# Tuning a minibinder against YjgA

The target was the ribosome-associated protein YjgA from Piscirickettsia.

Target sequence: MQEDNEFDYKSKSQVKRELLEITVIAEQLILLTEIQIKKIPLADHILAQVAKGRKLSKIARKRHIQYVSKLLRNEDNLSEIIGAFEKIRK

Starting binder sequence: HPTPAQRQRAYERLSLLFRLRKIYLSILYKEYLASVAEHGGETPDSRALREYVMRGRVDGQRDFRNLLIRLGFSEAEADEIVRRAAAQ

The predicted pose of the binder on its target:
């Protein structure tokens, strides 16, 4: 049971799709400039992980992106993060 | 049947998920355009990517509409909500 189970509308395929979509956002966060990332309301522990991701090799970075994606998925302010990211992308 | 508050929370969640999917597909479409520019046209891989994006946009709007109807929105309300969200 999840926090949004007021209606049980999610299937296993919907959950997998959401994770894939959030993972793409996590990858994009690692690619942002310092000026851009400051505009996104990320918790300090997530900011630290984004910074670590920038310094990783290509293979290690892919694994790290999955970790950042899981952190984002569980954030209470995910809506605000998505909204700020939308504004950056224009 | 949901209370108005439950319906509003579910609506906000569904709207967020739709926006997330739009962003994801938009990122993939930019990858498609970059591939076309690099190769001077479509490759089999970039064509598959374009088709995946276009199908995902259609499916995303349909899924959002259907879930809104299950929440108790009329077909007209659901259509307008999806239209506005897609235009953002």
């Amino acid at each position: 049971m999840q926090e949004d189970n007021e209606f049980d509308y999610k299937s296993k395929s919907q959950v997998k799709r959401e994770l894939l979509e959030i993972t793409v956002i996590a990858e994009q966060l690692i690619l942002l400039t310092e000026i851009q990332i400051k505009k996104i309301p990320l918790a300090d522990h997530i900011l630290a992980q984004v910074a670590k991701g920038r310094k990783l090799s290509k293979i290690a970075r892919k694994r790290h992106i999955q970790y950042v994606s899981k952190l984002l998925r569980n954030e209470d302010n995910l809506s605000e993060i998505i909204g700020a990211f939308e504004k950056i992308r224009k | 049947h949901p209370t108005p508050a439950q319906r509003q929370r579910a609506y906000e969640r569904l709207s967020l998920l739709f926006r997330l999917r739009k962003i994801y597909l938009s990122i993939l479409y930019k990858e498609y355009l970059a591939s076309v520019a690099e190769h001077g046209g479509e490759t089999p891989d970039s064509r598959a990517l374009r088709e995946y994006v276009m199908r995902g946009r259609v499916d995303g709007q349909r899924d959002f509409r259907n879930l809104l109807i299950r929440l108790g929105f009329s077909e007209a309300e659901a259509d307008e909500i999806v239209r506005r969200a897609a235009a953002q």

All structures here were modeled, so every effect on binding is a prediction rather than a measurement.

## The middle of the binder's first helix

Round 1 tested L20I+R21F. The binder's Leu20 had rested against the target's Glu21, Ile22, Ile25 and Ile82, while its Arg21 lay against the target's Glu21 and similarly charged Arg17. Together the mutations were predicted to be very harmful, and the starting design remained the running best. No reliable complex emerged. Isoleucine changed the shape of a hydrophobic contact and phenylalanine removed a charge beside a glutamate, so either could have been responsible.

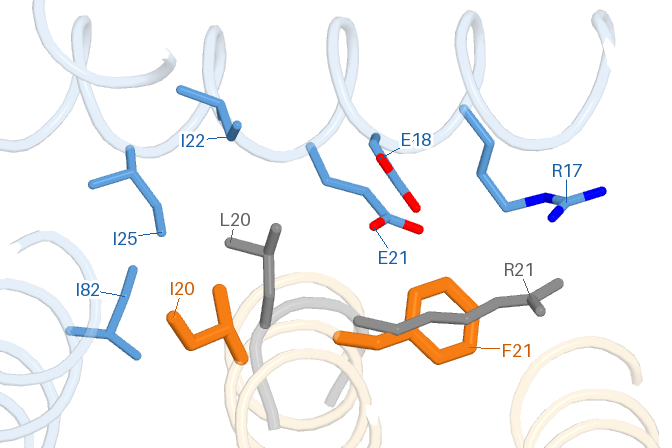
L20I+R21F is overlaid on the earlier pose, with old side chains in gray, new ones in orange and target residues, including Arg17, Glu21, Ile22 and Ile82, in blue. The close-ups each come from a single predicted structure, whose polar contacts are dashed; a bond that most other predictions lack is treated as absent in the text.

Round 2 brought I27L+L49E. The binder's Ile27 had touched the target's Val24, Gln28 and Arg89, whereas Leu49, on the binder's second helix, had no lasting contact with the target. By the model, this variant was far less likely to bind, and it was dropped. Its placement on the target was uncertain. Leucine may have fitted poorly at position 27, or glutamate may have unsettled the binder's own fold.

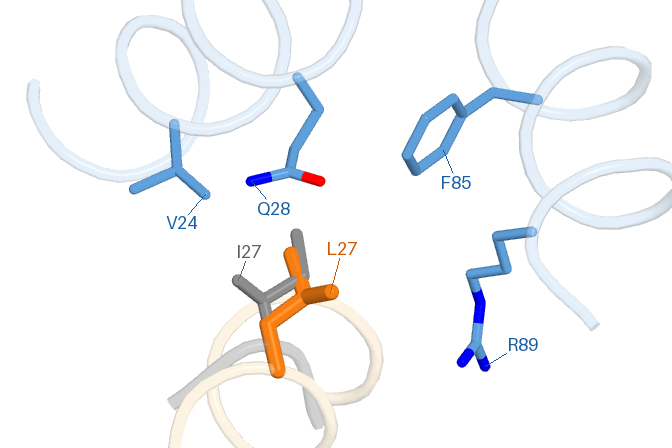
I27L is shown beside the target's Val24, Gln28, Phe85 and Arg89.

In round 3, Y24K replaced a binder tyrosine that had lain across the target's Leu20, Glu21 and Val24. The mutation was predicted to impair binding severely and was not kept. The model found no convincing arrangement of the two proteins. Although lysine could in principle pair with the glutamate, its thin, flexible chain was probably a poor substitute for a broad ring over two hydrophobic residues.

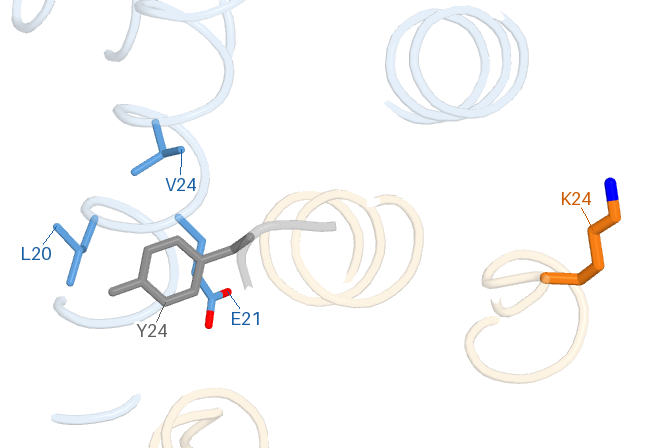
Y24K is superimposed on the earlier pose near the target's Leu20, Glu21 and Val24.

Round 4 introduced L17R, where the binder's leucine had leaned on the target's Tyr9 and Glu18. This was predicted to improve binding greatly, and the variant became the running best. The new arginine formed a salt bridge with the target's Glu18, hydrogen-bonded to the backbone of its Asp8 and lay along its Lys10 and Gln14. A long, positively charged side chain seemed better suited than leucine to this polar region.

Nearby, the binder's Gln6 met the target's Phe7, and the target's Asp8 gained a salt bridge from binder Arg13 and a contact from binder Leu14. Farther along, binder Leu20 lost touch with target Ile25, and binder Ser26 lost its hydrogen bond to target Arg89.

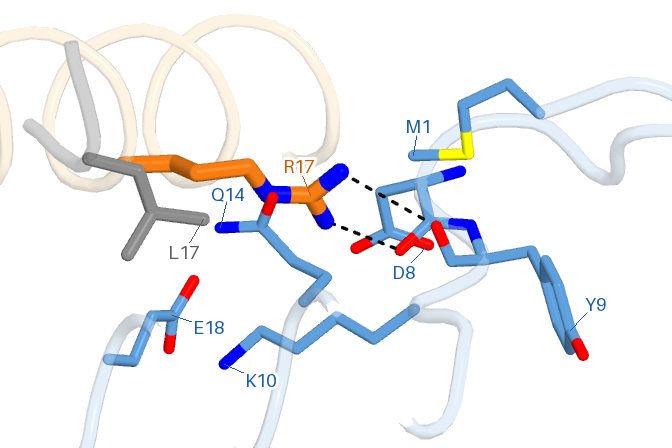
L17R appears among the target's Asp8, Tyr9, Lys10, Gln14 and Glu18.

With L17R in place, round 5 tried Y24F on the binder tyrosine that covered the target's Leu20, Glu21 and Val24. The change was predicted to be strongly deleterious, so tyrosine stayed. There was no dependable bound structure to inspect. Phenylalanine lacks only the hydroxyl, which suggested that this group mattered as well as any packing by the ring, though the tyrosine's contacts showed no hydrogen bond to explain why.

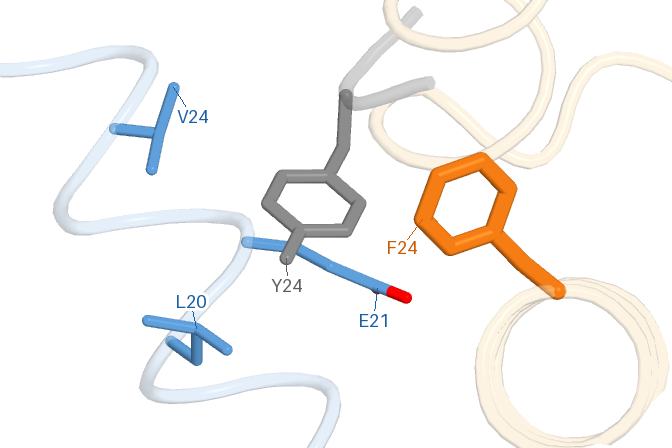
Y24F is laid onto the earlier pose beside the target's Leu20, Glu21 and Val24.

Round 6 made I23R. The binder's Ile23 had nestled among the target's Ile25, Ile82, Phe85 and Glu86. Arginine was predicted to be harmful, and the running best was unchanged. The binder adopted a different pose, in which Arg23 made no consistent contact with the target. Despite the nearby glutamate, this mostly hydrophobic patch probably could not repay the cost of stripping water from a charged group.

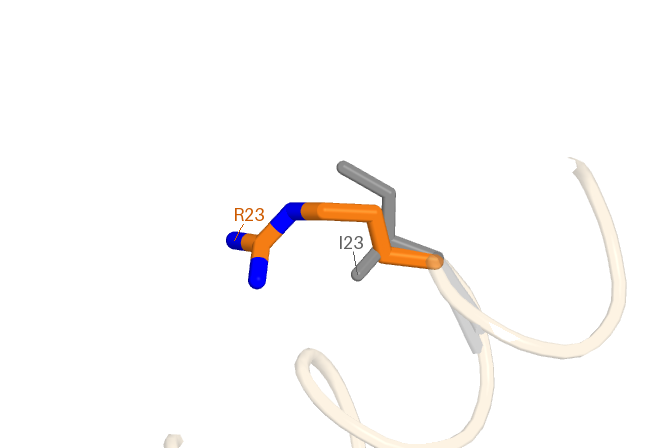
I23R is shown with the old binder laid onto the new pose and no target residue near enough to draw.

Round 7 combined R13H+L20Y. The binder's Arg13 had held a salt bridge with the target's Asp8, and binder Leu20 had sat against the target's Glu18, Glu21, Ile22 and Ile82. The model made this variant much less likely to bind, and it was set aside. No trustworthy complex resulted. Histidine, shorter and usually uncharged, may have given up the salt bridge, while tyrosine may have been too bulky for its site. The round could not separate these effects.

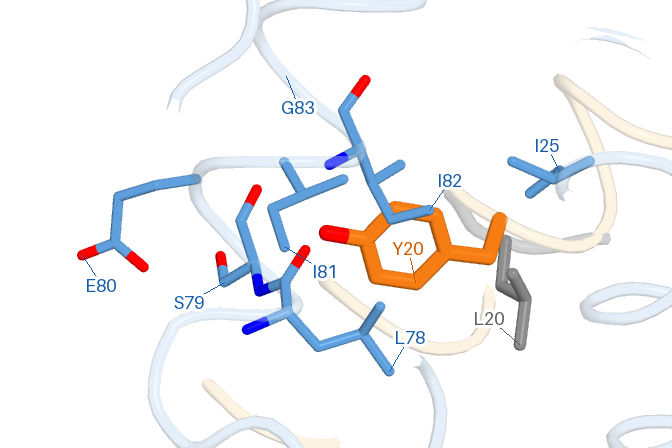
L20Y is overlaid on the earlier pose near the target's Ile25, Leu78, Ser79 and Ile82.

In round 8, I23L changed the binder isoleucine facing the target's Ile25, Ile82, Phe85 and Glu86. The swap was predicted to be helpful and joined L17R in the running best. Leu23 settled against the target's Ile25 and Phe85, while binder Ile27 lost a contact with that phenylalanine. The contacts alone did not explain the gain. Leucine preserves the hydrophobic character that arginine removed and generally suits a helix better than isoleucine, which may have contributed.

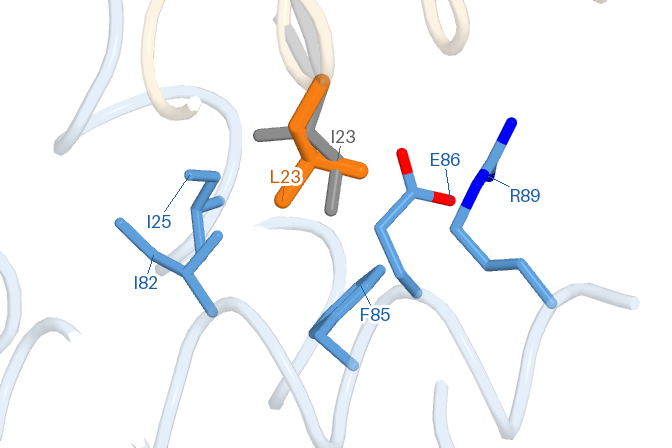
I23L is drawn with the target's Ile25, Ile82, Phe85, Glu86 and Arg89.

Round 9 tested L20K at the binder position surrounded by the target's Glu18, Glu21, Ile22 and Ile82. Lysine was predicted to impair binding badly and was not carried forward. The pose changed, leaving Lys20 without a stable partner on the target. The likely lesson was that the hydrophobic isoleucines set this site's preference more than the neighboring glutamates did.

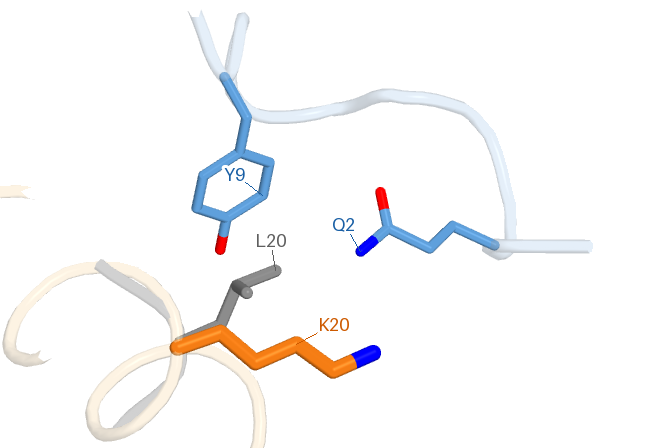
L20K is shown near the target's Gln2 and Tyr9, with the old binder laid onto the new pose.

Round 10 applied Y24Q to the binder's contact with the target's Leu20, Glu21 and Val24. It was predicted to be very harmful, and the running best stood. The model could not place the variant with any certainty. With lysine, phenylalanine and glutamine all faring poorly, the position appeared to need tyrosine's combination of an aromatic ring and a polar tip.

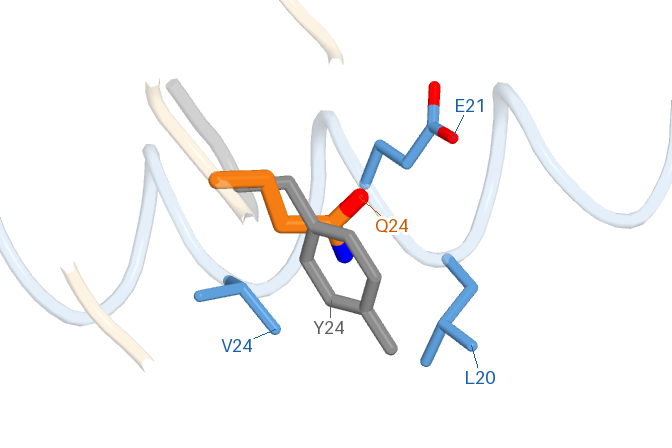
Y24Q is superimposed on the earlier pose with the target's Leu20, Glu21 and Val24.

## Around the target's Ile82 and Arg89

Round 11 paired L20I+K30S. The binder's Leu20 had contacted the target's Glu18, Glu21, Ile22 and Ile82. Binder Lys30 had hydrogen-bonded to the backbone of the target's Arg89, while also lying close to its positive charge. The pair was predicted to be beneficial, and both mutations entered the running best.

Ile20 sat against the target's Ile22 and Ile82, and Ser30 hydrogen-bonded to its Arg89. Binder Leu16 gained contacts with target Leu78 and Ile82, and binder Arg21 formed a salt bridge with target Glu21. Binder Arg17, however, lost its contact with target Gln14 and its bridge to Glu18.

Relief of charge repulsion, better hydrophobic packing or both could account for the gain, since neither mutation was tested alone. L20I had also appeared in round 1, which cast suspicion on R21F there, although the surrounding sequence had since changed.

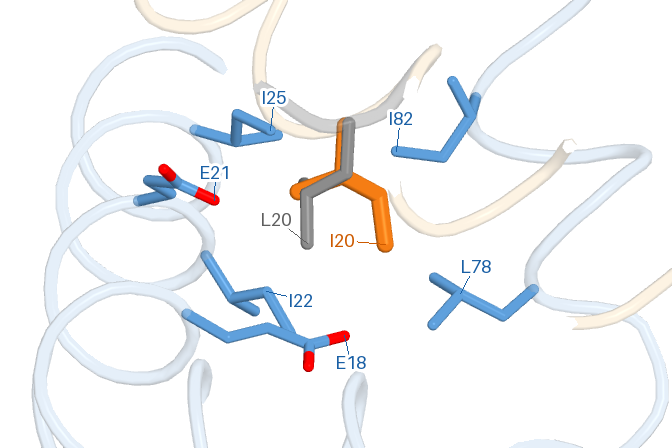
L20I appears among the target's Glu18, Glu21, Ile22, Ile25, Leu78 and Ile82.

Round 12 tried L14Q+I20E. The binder's Leu14 had touched the target's Asp8, and its Ile20 the target's Ile22 and Ile82. By the model, the variant was far less likely to bind, and neither mutation was kept. It yielded no well-defined complex. Glutamate would have put a negative charge against hydrophobic side chains and near the target's own glutamates, a plausible cause, but the loss of Leu14 may also have mattered.

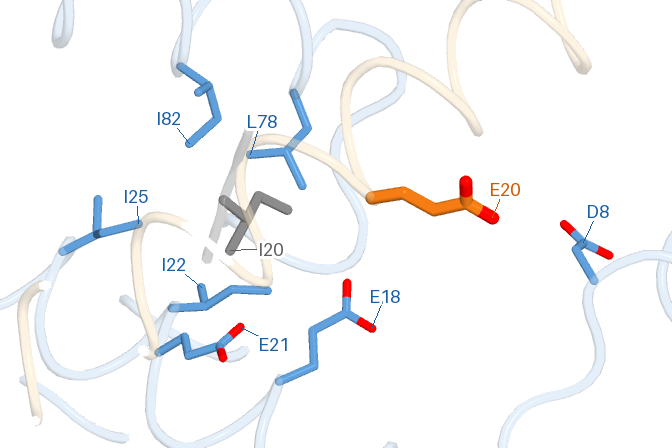
I20E is laid onto the earlier pose near the target's Glu18, Glu21, Ile22 and Ile82.

In round 13, S30D replaced the binder serine that hydrogen-bonded to the target's Arg89. The mutation was predicted to be neutral, so the running best kept serine. Asp30 formed a salt bridge with the same arginine. Charged groups give up favorable interactions with water when they pair, which may be why the bridge offered no clear advantage.

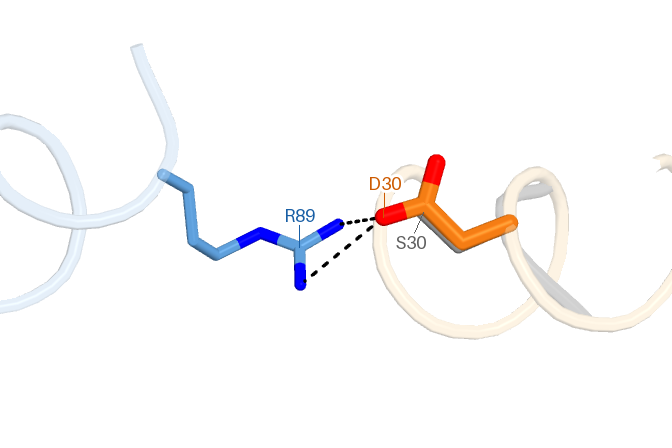
S30D is shown next to the target's Arg89.

## The binder's N-terminus and the rim of the interface

Round 14 made H1P at the start of the binder, where histidine had only grazed the target's Phe7. Proline was predicted to be harmless but brought no clear gain and was not adopted. Pro1 had no persistent contact with the target, suggesting that the histidine's light touch had contributed little.

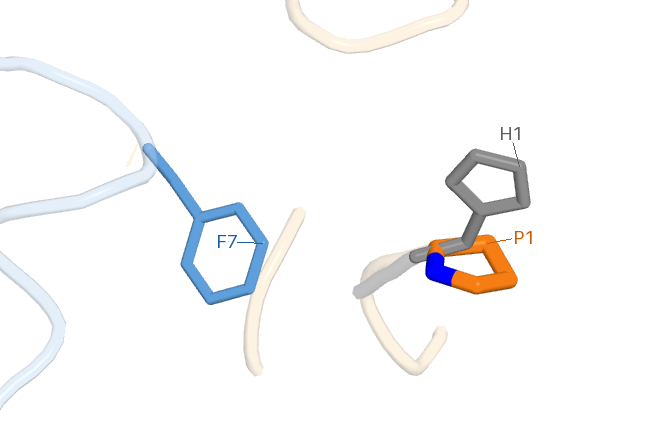
H1P is drawn with the target's Phe7.

Round 15 tested R19K. The binder's Arg19 had hydrogen-bonded to the backbone and side chain of the target's Ser79 and formed a salt bridge with its Glu86. The model found the variant about as likely to bind, and arginine stayed. Lys19 kept a hydrogen bond to Ser79, while binder Lys22 took over the bridge to Glu86. The backbone of binder Gln88 also hydrogen-bonded to target Lys90, and binder Leu16 lost contact with target Ile82. These gains and losses may have roughly canceled.

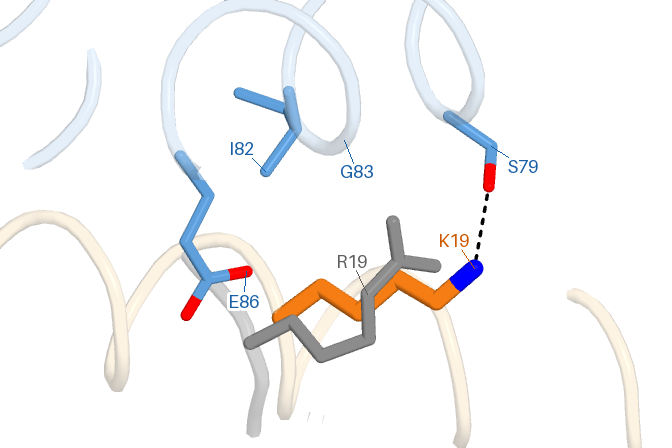
R19K appears beside the target's Ser79, Ile82, Gly83 and Glu86.

Round 16 introduced P2V in the binder's opening loop, where proline had rested on the target's Phe7. Valine was predicted to be highly deleterious and was discarded. The model gave no credible bound arrangement. Proline restricts the backbone and often sits well against aromatic rings, so valine may have loosened the loop, but this small contact did not readily explain so large an effect.

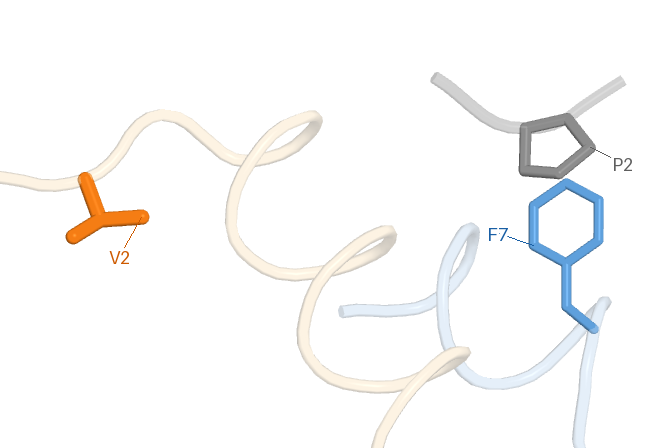
P2V is overlaid on the earlier pose near the target's Phe7.

In round 17, S30N altered the binder's hydrogen-bonding partner for the target's Arg89. Predicted binding was essentially unchanged, and serine was retained. Asn30 only brushed the arginine. Since serine, aspartate and asparagine fared alike, the exact interaction at this position seemed to matter little.

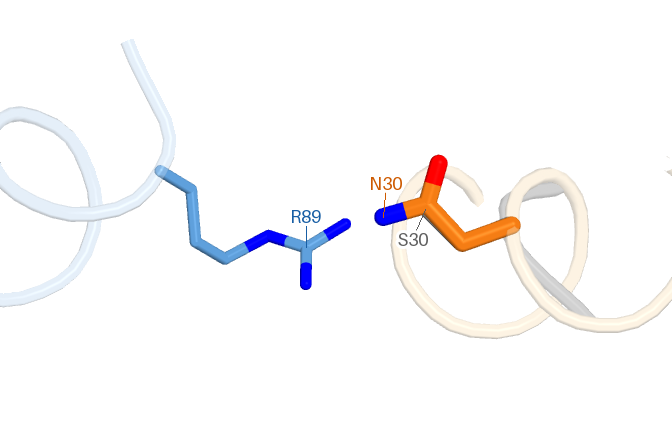
S30N is shown with the target's Arg89.

Round 18 moved to the binder's second helix with L71N, replacing a leucine that had pressed against the target's Phe7. This was predicted to be neutral, leaving the running best as it was. Asn71 made only a glancing contact with the ring. Binder Pro2 also lost Phe7, and binder Leu14 lost target Asp8. Binder Arg17 gave up its hydrogen bond to the Asp8 backbone but regained the salt bridge with target Glu18, which perhaps compensated. That Pro2 could lose its contact here hinted that P2V had disturbed something more, such as the loop's shape.

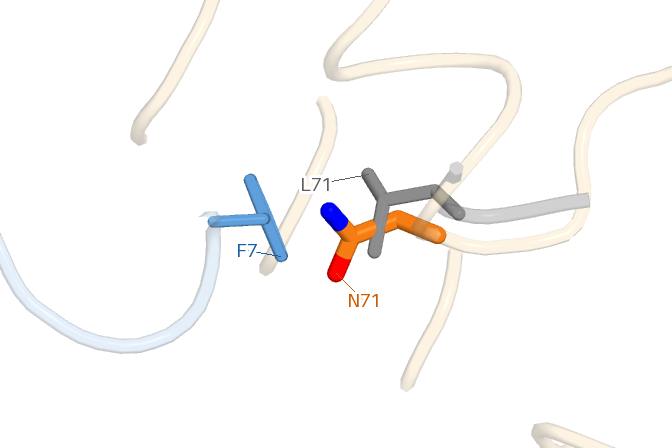
L71N is drawn beside the target's Phe7.

Round 19 tried R9M, where the binder's arginine had formed a salt bridge with the target's Asp4. Methionine was predicted to be harmless, though no better, and was not taken up. Met9 did not hold a contact with the target. The bridge, near the end of the target chain, had apparently been dispensable.

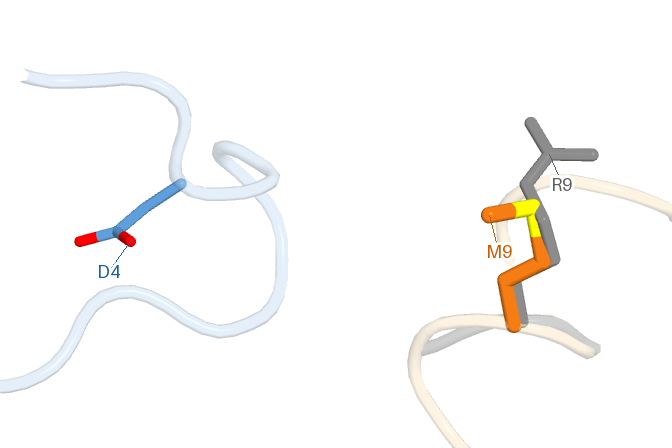
R9M appears with the target's Asp4.

## The whole interface

The overall best design came from round 11 and carried L17R+L20I+I23L+K30S. By the model, it was far more likely to bind than the starting design, and its interface was predicted with confidence.

Final binder sequence: HPTPAQRQRAYERLSLRFRIRKLYLSILYSEYLASVAEHGGETPDSRALREYVMRGRVDGQRDFRNLLIRLGFSEAEADEIVRRAAAQ

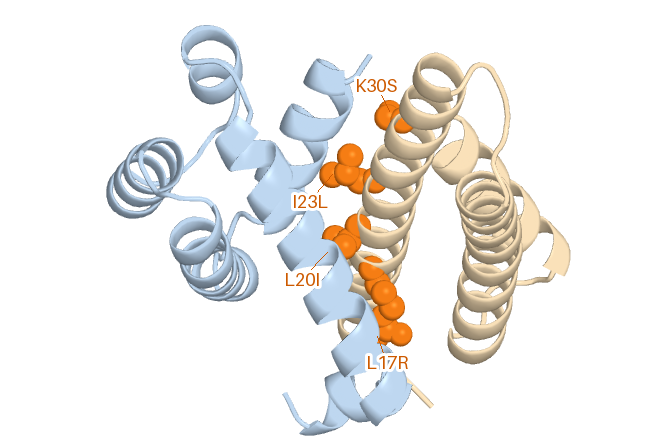
The whole final complex is shown with the target in pale blue, the binder in pale orange and side chains that differ from the start as orange spheres.

The predictions favored a binder helix with an aliphatic face. Binder Leu16, Ile20, Leu23 and Ile27 together covered a target surface that included Ile22, Val24, Ile25, Leu78, Ile82 and Phe85. Leucine was preferred to isoleucine at position 23, while isoleucine at 20 was favored only as part of a pair with K30S. Beside this face, binder position 24 called for tyrosine, with even phenylalanine a poor substitute.

Toward the target's Asp8 and Lys10, the model strongly preferred arginine to leucine at binder position 17, and it favored keeping the binder's Pro2. The rim was more forgiving. Binder position 30 accepted small polar or acidic side chains opposite the target's Arg89, and positions 1, 9, 19 and 71 each tolerated the substitution tried.

The predictions argued most clearly against putting a positive charge at binder position 20 or 23, even with target glutamates close by, and against replacing Tyr24. Tyrosine or glutamate at 20 and phenylalanine at 21 also looked risky, though each was tested only alongside another mutation.